Mutational analysis of a nanobody against a Lactobacillaceae cupredoxin domain

A phenylalanine flanked by valine-rich strands and acidic residues marks the site studied here, on a cupredoxin domain-containing protein from Lactobacillaceae. All structures and changes in binding are computed, and none has been checked by experiment.

Target sequence: MKLSALFHKTPKATIKDGQQTAHITVGEKGYEPATIELTANTSIKLVFNRTNDSMCMARVQGEHPAFDVELPLNQDVVVTLDGLTPGTYQYHCGMNMFHGQLVVK

Starting nanobody: QVQLVESGGGLVQAGGSLRLSCAASGSISRISIMGWYRQAPGKQREVVATSFTGGRTYYADSVKGRFTISRDNDKNTVDLQMNNLKPEDTADYYCRALIVISPTEFRAYWGQGTQVTVSS

Predicted complex (target, then binder):
């Protein structure tokens, strides 16, 4: 357990009109934020903005929830997904080198 | 308007086989992924198999070696061949697709479900 992690708040998606939105920058350090909290059983809008021109970051992929999305540079890409049950869900870049996670409560 | 329609469910004895099919129709420019989920009574919905862009597949551990997903991009269909079925495979099976609305917008859609019952 890292002591610094005890004081760090996981960013939360914002909810409006029954839909939650999470903004994720795809940058030099990978996904920012790398972990984001979502509300269970609520539709999810992931908004990716890629600023890193590496080939790995040209795609973002998840197995559960399943998605596979191309990310052009410097454009907001919106992925609208069904709601998820409580749990932790992973996604990654096209070469599986950078990872992000969705913590659903 | 996009619709996903499943077919092929039914009652089968343990050890038997079924083939599920799902067709996507409506205003569709491109489909990124198609796949199958299932939900048994009283349980959470779980992924069964996914066909990704480019032909890569994913299978849940519980179905590996028994189930095969195949996709036809010309027909916008995805099939699930289920072999060596077990009573624990009994569930409602749902088709799911991630559809490309535009180069910057992707949206998930679900079918209505088809029931598979595996008797011992």
């Amino acid at each position: 357990m890292k002591l610094s992690a005890l004081f760090h708040k996981t960013p939360k998606a914002t909810i409006k009109d029954g839909q939650q939105t999470a903004h994720i920058t795809v940058g030099e350090k990978g996904y920012e934020p790398a972990t984001i909290e979502l509300t269970a059983n609520t539709s999810i809008k992931l908004v990716f903005n890629r600023t890193n021109d590496s080939m790995c970051m040209a795609r973002v992929q998840g197995e559960h929830p399943a998605f596979d999305v191309e990310l052009p540079l410097n454009q907001d890409v919106v992925v609208t997904l069904d709601g998820l049950t409580p749990g932790t869900y992973q996604y990654h870049c096209g070469m599986n080198m950078f990872h992000g996670q969705l913590v659903v409560k | 308007q996009v619709q996903l329609v499943e077919s092929g469910g039914g009652l089968v004895q343990a050890g038997g086989s079924l083939r599920l099919s799902c067709a996507a129709s409506g205003s569709i420019s491109r489909i990124s992924i198609m796949g199958w989920y299932r939900q048994a009574p009283g349980k959470q919905r779980e992924v069964v198999a996914t066909s990704f862009t480019g032909g890569r597949t994913y299978y849940a551990d519980s179905v590996k070696g028994r189930f095969t997903i195949s996709r036809d991009n010309d027909k916008n269909t995805v099939d699930l061949q289920m072999n060596n079925l077990k009573p624990e495979d009994t569930a409602d099976y749902y088709c799911r697709a991630l559809i490309v609305i535009s180069p910057t917008e992707f949206r998930a859609y679900w079918g209505q479900g088809t029931q598979v019952t595996v008797s011992s």

Numbering runs sequentially along each chain, not by an antibody scheme. The nanobody's CDR3 forms backbone hydrogen bonds with target Val78 and Thr80, while CDR1 and CDR2 meet the target between Glu63 and Glu70. Each mutant alters the current lead, initially the starting nanobody.

Arg56→Tyr/Phe106→Val replaces a CDR2 salt bridge to target Glu63 and a CDR3 ring lying on target Val69, Val77 and Val79. The change is predicted to hurt binding greatly. Tyr56 only grazes Glu63, and Val106 reaches just Val69 of the three valines, so lost charge pairing and lost burial may both contribute.

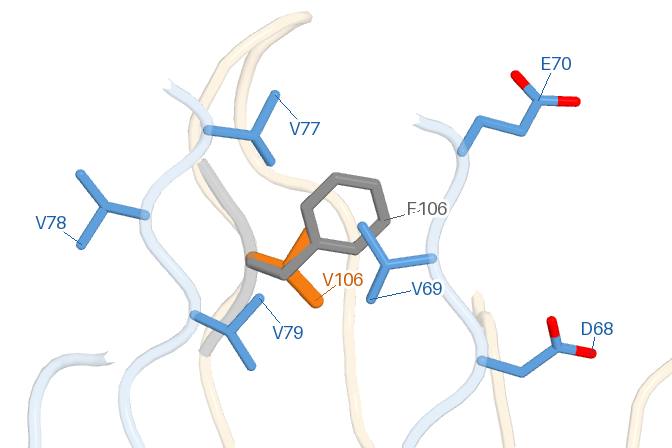
Phe106→Val near target Val69, Val77 and Val79, with the old side chain gray, the new one orange and target residues blue. Each close-up shows one of several predicted models, with close polar atoms joined by dashes; only those that persist from model to model count as bonds in the text.

Thr104→Val/Arg107→Glu alters CDR3 residues resting on target Val77 and Thr80. Versus the current lead, it is predicted to bind worse. Unchanged contacts offer no explanation, although a glutamate may be unwelcome near this acidic site.

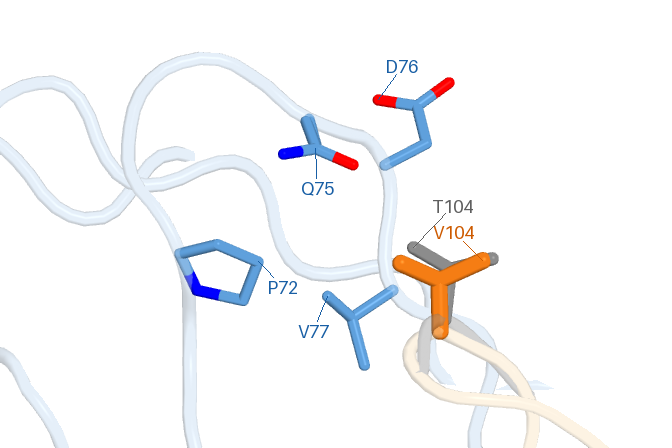
Thr104→Val near target Gln75 and Val77.

Ser32→Asn/Ile33→Phe changes CDR1, where serine hydrogen-bonds to the backbone of target Asp68 and isoleucine touches target Ala66 and Phe67. As modeled, it appears to impair binding severely. Those contacts persist, but others rearrange, and nanobody Arg96 loses its bond to the Ala66 backbone. The added bulk probably fits poorly.

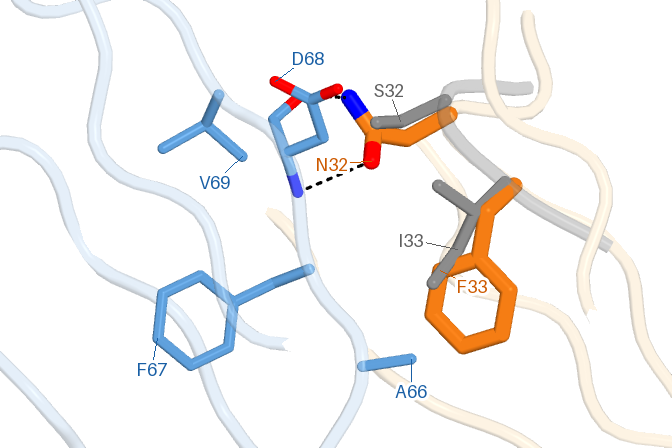
Ser32→Asn/Ile33→Phe near target Ala66, Phe67 and Asp68.

Ser32→Tyr/Tyr58→Phe replaces the same serine and a CDR2 tyrosine lying against target Glu63. The change is computed to hurt binding greatly. No reliable pose emerges, so contacts cannot supply a reason.

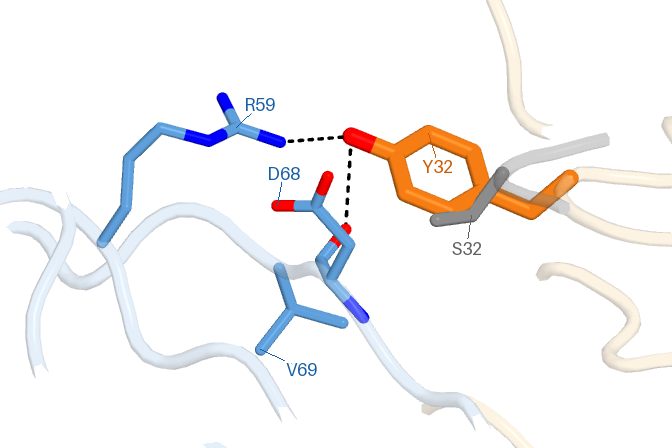
Ser32→Tyr near target Arg59, Asp68 and Val69.

Thr104→Lys/Arg107→Val again alters the neighbors of target Val77 and Thr80. Versus the current lead, it is predicted to bind about equally well, and it is not kept. Lys104 turns to target Gln75 but retains its backbone bond to target Val78, and Val107 still meets Thr80. Backbone pairing may matter more here than side-chain identity.

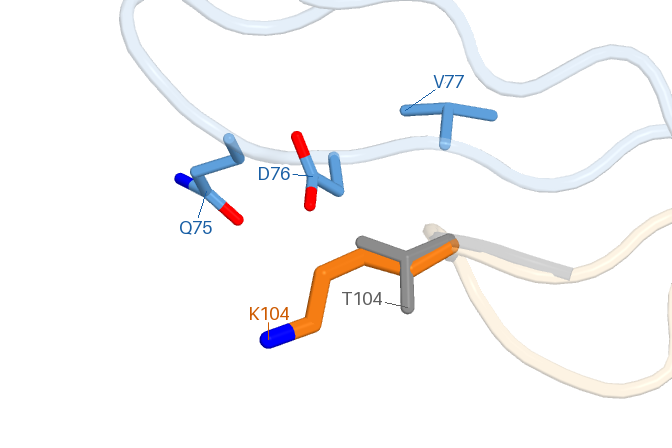
Thr104→Lys near target Gln75 and Val77.

Ser32→Tyr/Ile33→His replaces the CDR1 pair contacting target Ala66, Phe67 and Asp68. In the model, it appears to impair binding severely. The nanobody shifts, His33 bonds to target His92, and the salt bridges to target Glu63 and Glu70 disappear. The original pose probably cannot accommodate both rings.

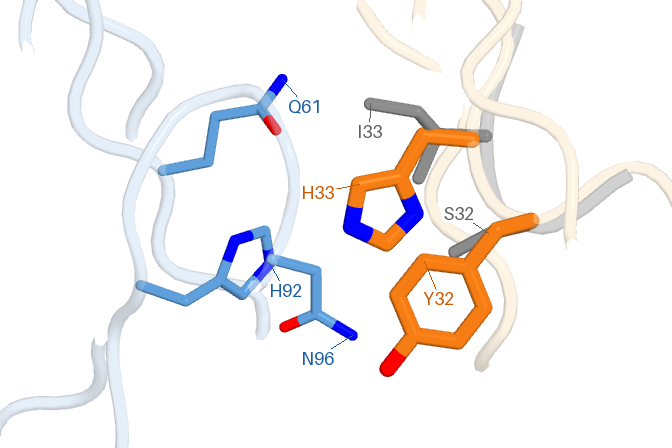
Ser32→Tyr/Ile33→His near target His92 and Asn96, with the old binder laid onto the new pose.

Thr53→Gln/Leu98→Asn changes a CDR2 residue grazing target Arg59 and Asp68 and a CDR3 leucine against target Phe67. The change is predicted to hurt binding greatly. No dependable pose results, but a polar amide is plausibly a poor substitute for leucine beside an aromatic ring.

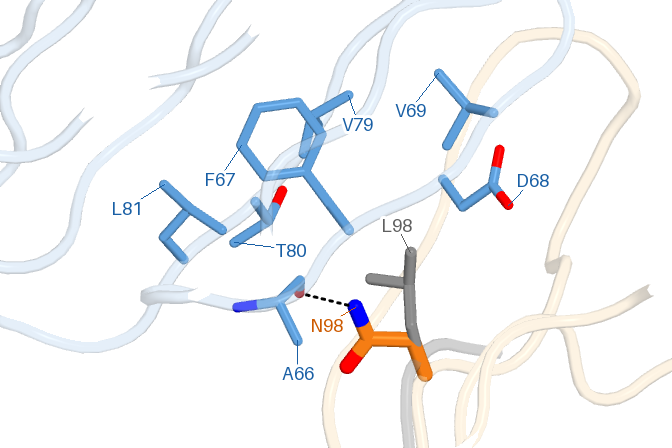
Leu98→Asn near target Phe67 and Leu81.

Ile33→Val/Thr104→Val alters one residue on target Ala66 and Phe67 and another on target Val77. Versus the current lead, it is predicted to bind better, and both mutations are carried forward. The contact partners stay the same. A smaller residue 33 may fit more easily, and a methyl in place of threonine's hydroxyl may suit Val77, but neither effect is isolated.

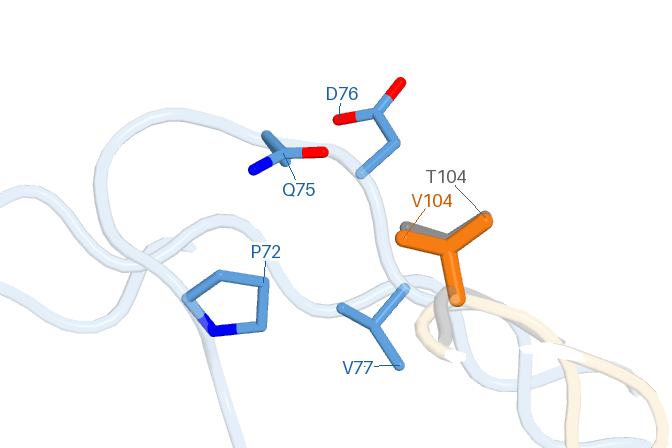
Thr104→Val near target Pro72, Gln75 and Val77.

Arg30→Lys/Ser32→Tyr replaces a CDR1 salt bridge to target Glu70 and the serine bonded to target Asp68. As modeled, it appears to weaken binding sharply. Lys30 makes no lasting contact, and Tyr32 trades the hydrogen bond for contact with target Val69. Tyr32 now accompanies three large losses, suggesting that it is too big.

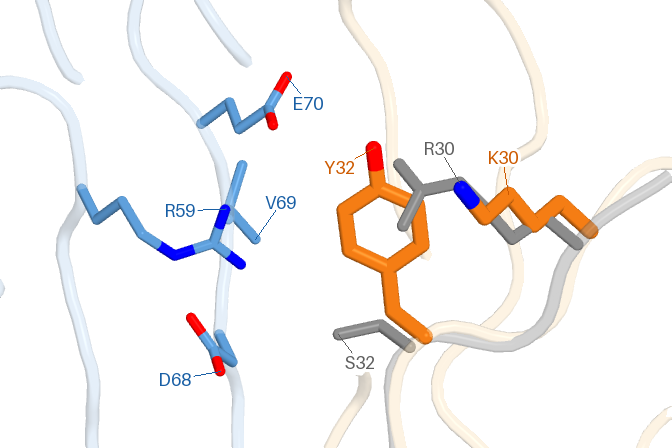
Arg30→Lys/Ser32→Tyr near target Asp68, Val69 and Glu70.

Phe52→Tyr/Phe106→Tyr adds hydroxyls to a CDR2 ring on target Gly62, Glu63 and Ala66 and to the ring on the three target valines. The change is predicted to help binding, and this mutant becomes the current lead. Tyr52 retains only Ala66, whereas Tyr106 keeps every valine and adds a hydrogen bond to the backbone of target Glu70. That bond is a plausible cause, though Tyr52 may contribute.

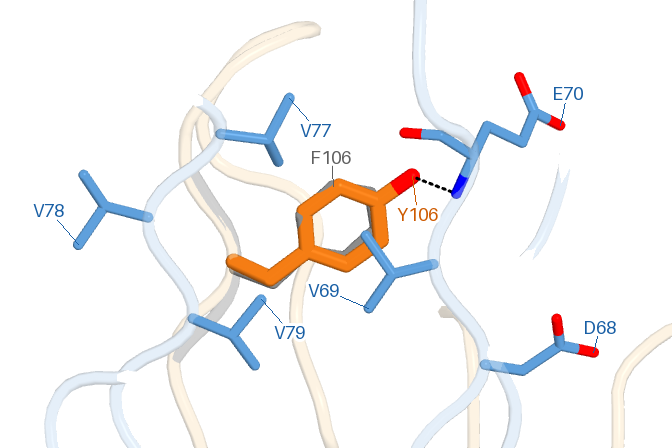
Phe106→Tyr near target Val69, Glu70, Val77 and Val79.

Ser32→Val/Tyr58→Arg replaces the serine bonded to target Asp68 and a tyrosine now against target His64. Versus the current lead, it is predicted to bind far worse. Arg58 touches target Glu63, Val32 hardly reaches Asp68, and salt bridges to target Glu70 and Asp82 vanish. Valine's lack of a hydroxyl may be part of the cost.

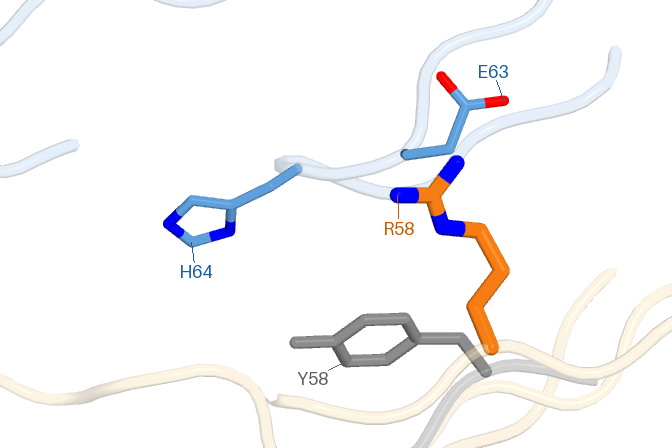
Tyr58→Arg near target Glu63 and His64.

Arg30→Ser/Arg107→Lys changes the arginines that pair with target Glu70 and touch target Thr80. In the model, it appears to leave binding essentially unaffected, and the current lead stays. Lys107 preserves its contact while Ser30 makes no stable one, so the Glu70 salt bridge seems dispensable.

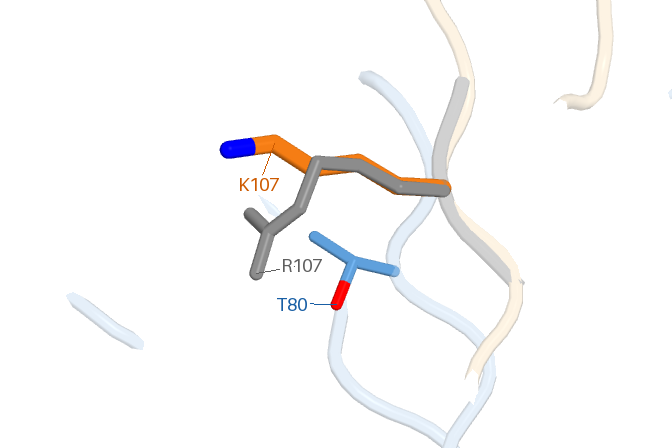
Arg107→Lys near target Thr80.

Tyr52→Phe/Tyr106→Leu reverts the residue on target Ala66 and replaces the ring spanning the target valines and Glu70. The change is computed to hurt binding greatly. Phe52 regains target Glu63, but Leu106 loses target Val77 and the Glu70 bond. Since earlier leads carry Phe52, the shorter reach of leucine is the likelier cause.

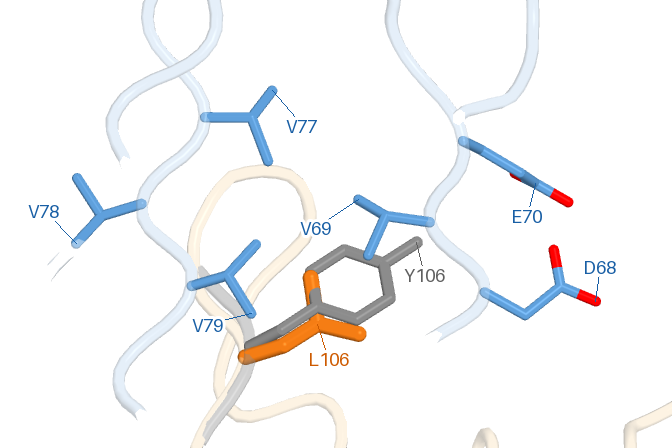
Tyr106→Leu near target Val69, Glu70, Val77 and Val79.

Arg96→Asp/Leu98→Pro replaces a CDR3 arginine that bonds to the target's Ala66 backbone and pairs with its Asp82, along with the leucine on target Phe67. Versus the current lead, it is predicted to bind far worse. The pose shifts, and Asp96 bonds to target His64 while losing Asp82. Charge reversal and proline's backbone constraint could each displace the loop.

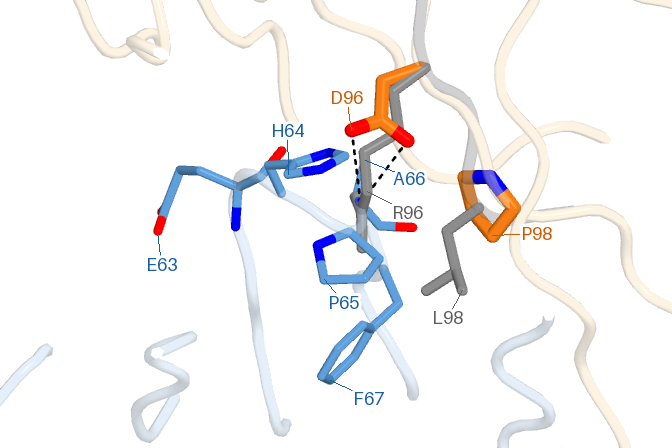
Arg96→Asp/Leu98→Pro near target His64, Ala66 and Phe67, with the old binder laid onto the new pose.

Ser29→Leu/Ile101→Leu alters CDR1 and CDR3 residues that have no persistent target contact. As modeled, it appears to enhance binding, and both mutations join the current lead. Neither leucine engages the target steadily, so contacts do not explain the gain.

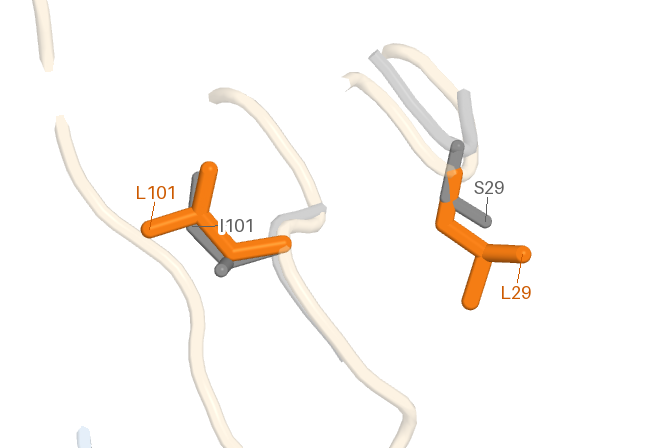
Ser29→Leu/Ile101→Leu, with no target residue close enough to draw.

Tyr106→Glu/Ala108→Gln replaces the ring on the target valines and a CDR3 alanine against target Leu81. The change is predicted to hurt binding. Gln108 adds hydrogen bonds to target Asp82, but nanobody Arg96 loses its salt bridge there, and Glu106 touches only Val69 of the valines. The new polar contacts apparently cannot repay these losses, even with backbone pairing intact.

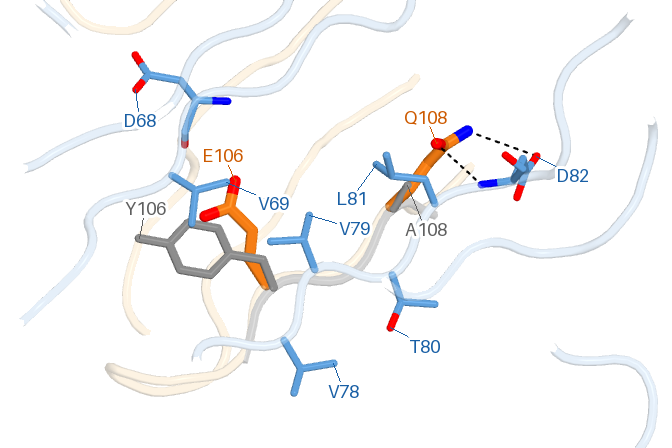
Tyr106→Glu/Ala108→Gln near target Val69, Leu81 and Asp82.

Ser32→Arg/Leu98→Asn changes the partners of target Asp68 and Phe67. Versus the current lead, it is predicted to bind far worse. Arg32 gains salt bridges to target Asp68 and Glu70 but approaches the like-charged target Arg59. Asn98 stays on Phe67 and bonds to the Asp68 backbone. Repulsion, crowding and the cost of burying polar groups may outweigh the added bonds.

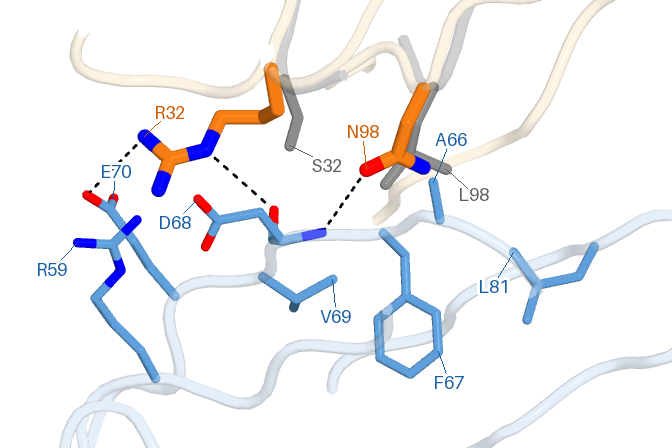
Ser32→Arg/Leu98→Asn near target Arg59, Phe67, Asp68 and Glu70.

The best design carries Ser29→Leu/Ile33→Val/Phe52→Tyr/Ile101→Leu/Thr104→Val/Phe106→Tyr. It is predicted to bind far better than the starting nanobody, with a confidently modeled interface.

Final sequence: QVQLVESGGGLVQAGGSLRLSCAASGSILRISVMGWYRQAPGKQREVVATSYTGGRTYYADSVKGRFTISRDNDKNTVDLQMNNLKPEDTADYYCRALIVLSPVEYRAYWGQGTQVTVSS

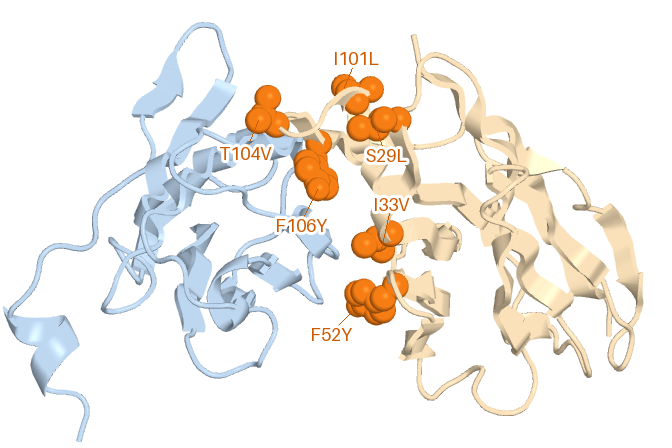
The final complex, with the target pale blue, the binder pale orange and side chains that differ from the start as orange spheres.

The predictions favor a binder whose residues 104, 106 and 108 pair with the backbone of target Val78 and Thr80. Position 106 is best aromatic, with tyrosine covering three target valines and reaching the backbone of target Glu70. Around target Phe67 and Asp68, they favor a small hydrogen-bonding Ser32, a compact aliphatic residue at 33 and a hydrophobic Leu98. Binder Arg56 and Arg96 complement target Glu63 and Asp82, while binder positions 30, 104 and 107 allow more variety.

The predictions disfavor bulk at binder positions 32 and 33, loss of the ring at 106, asparagine or proline at 98, and acidic residues at 96, 106 or 107. Because every mutant combines two mutations, these single-position preferences remain inferences.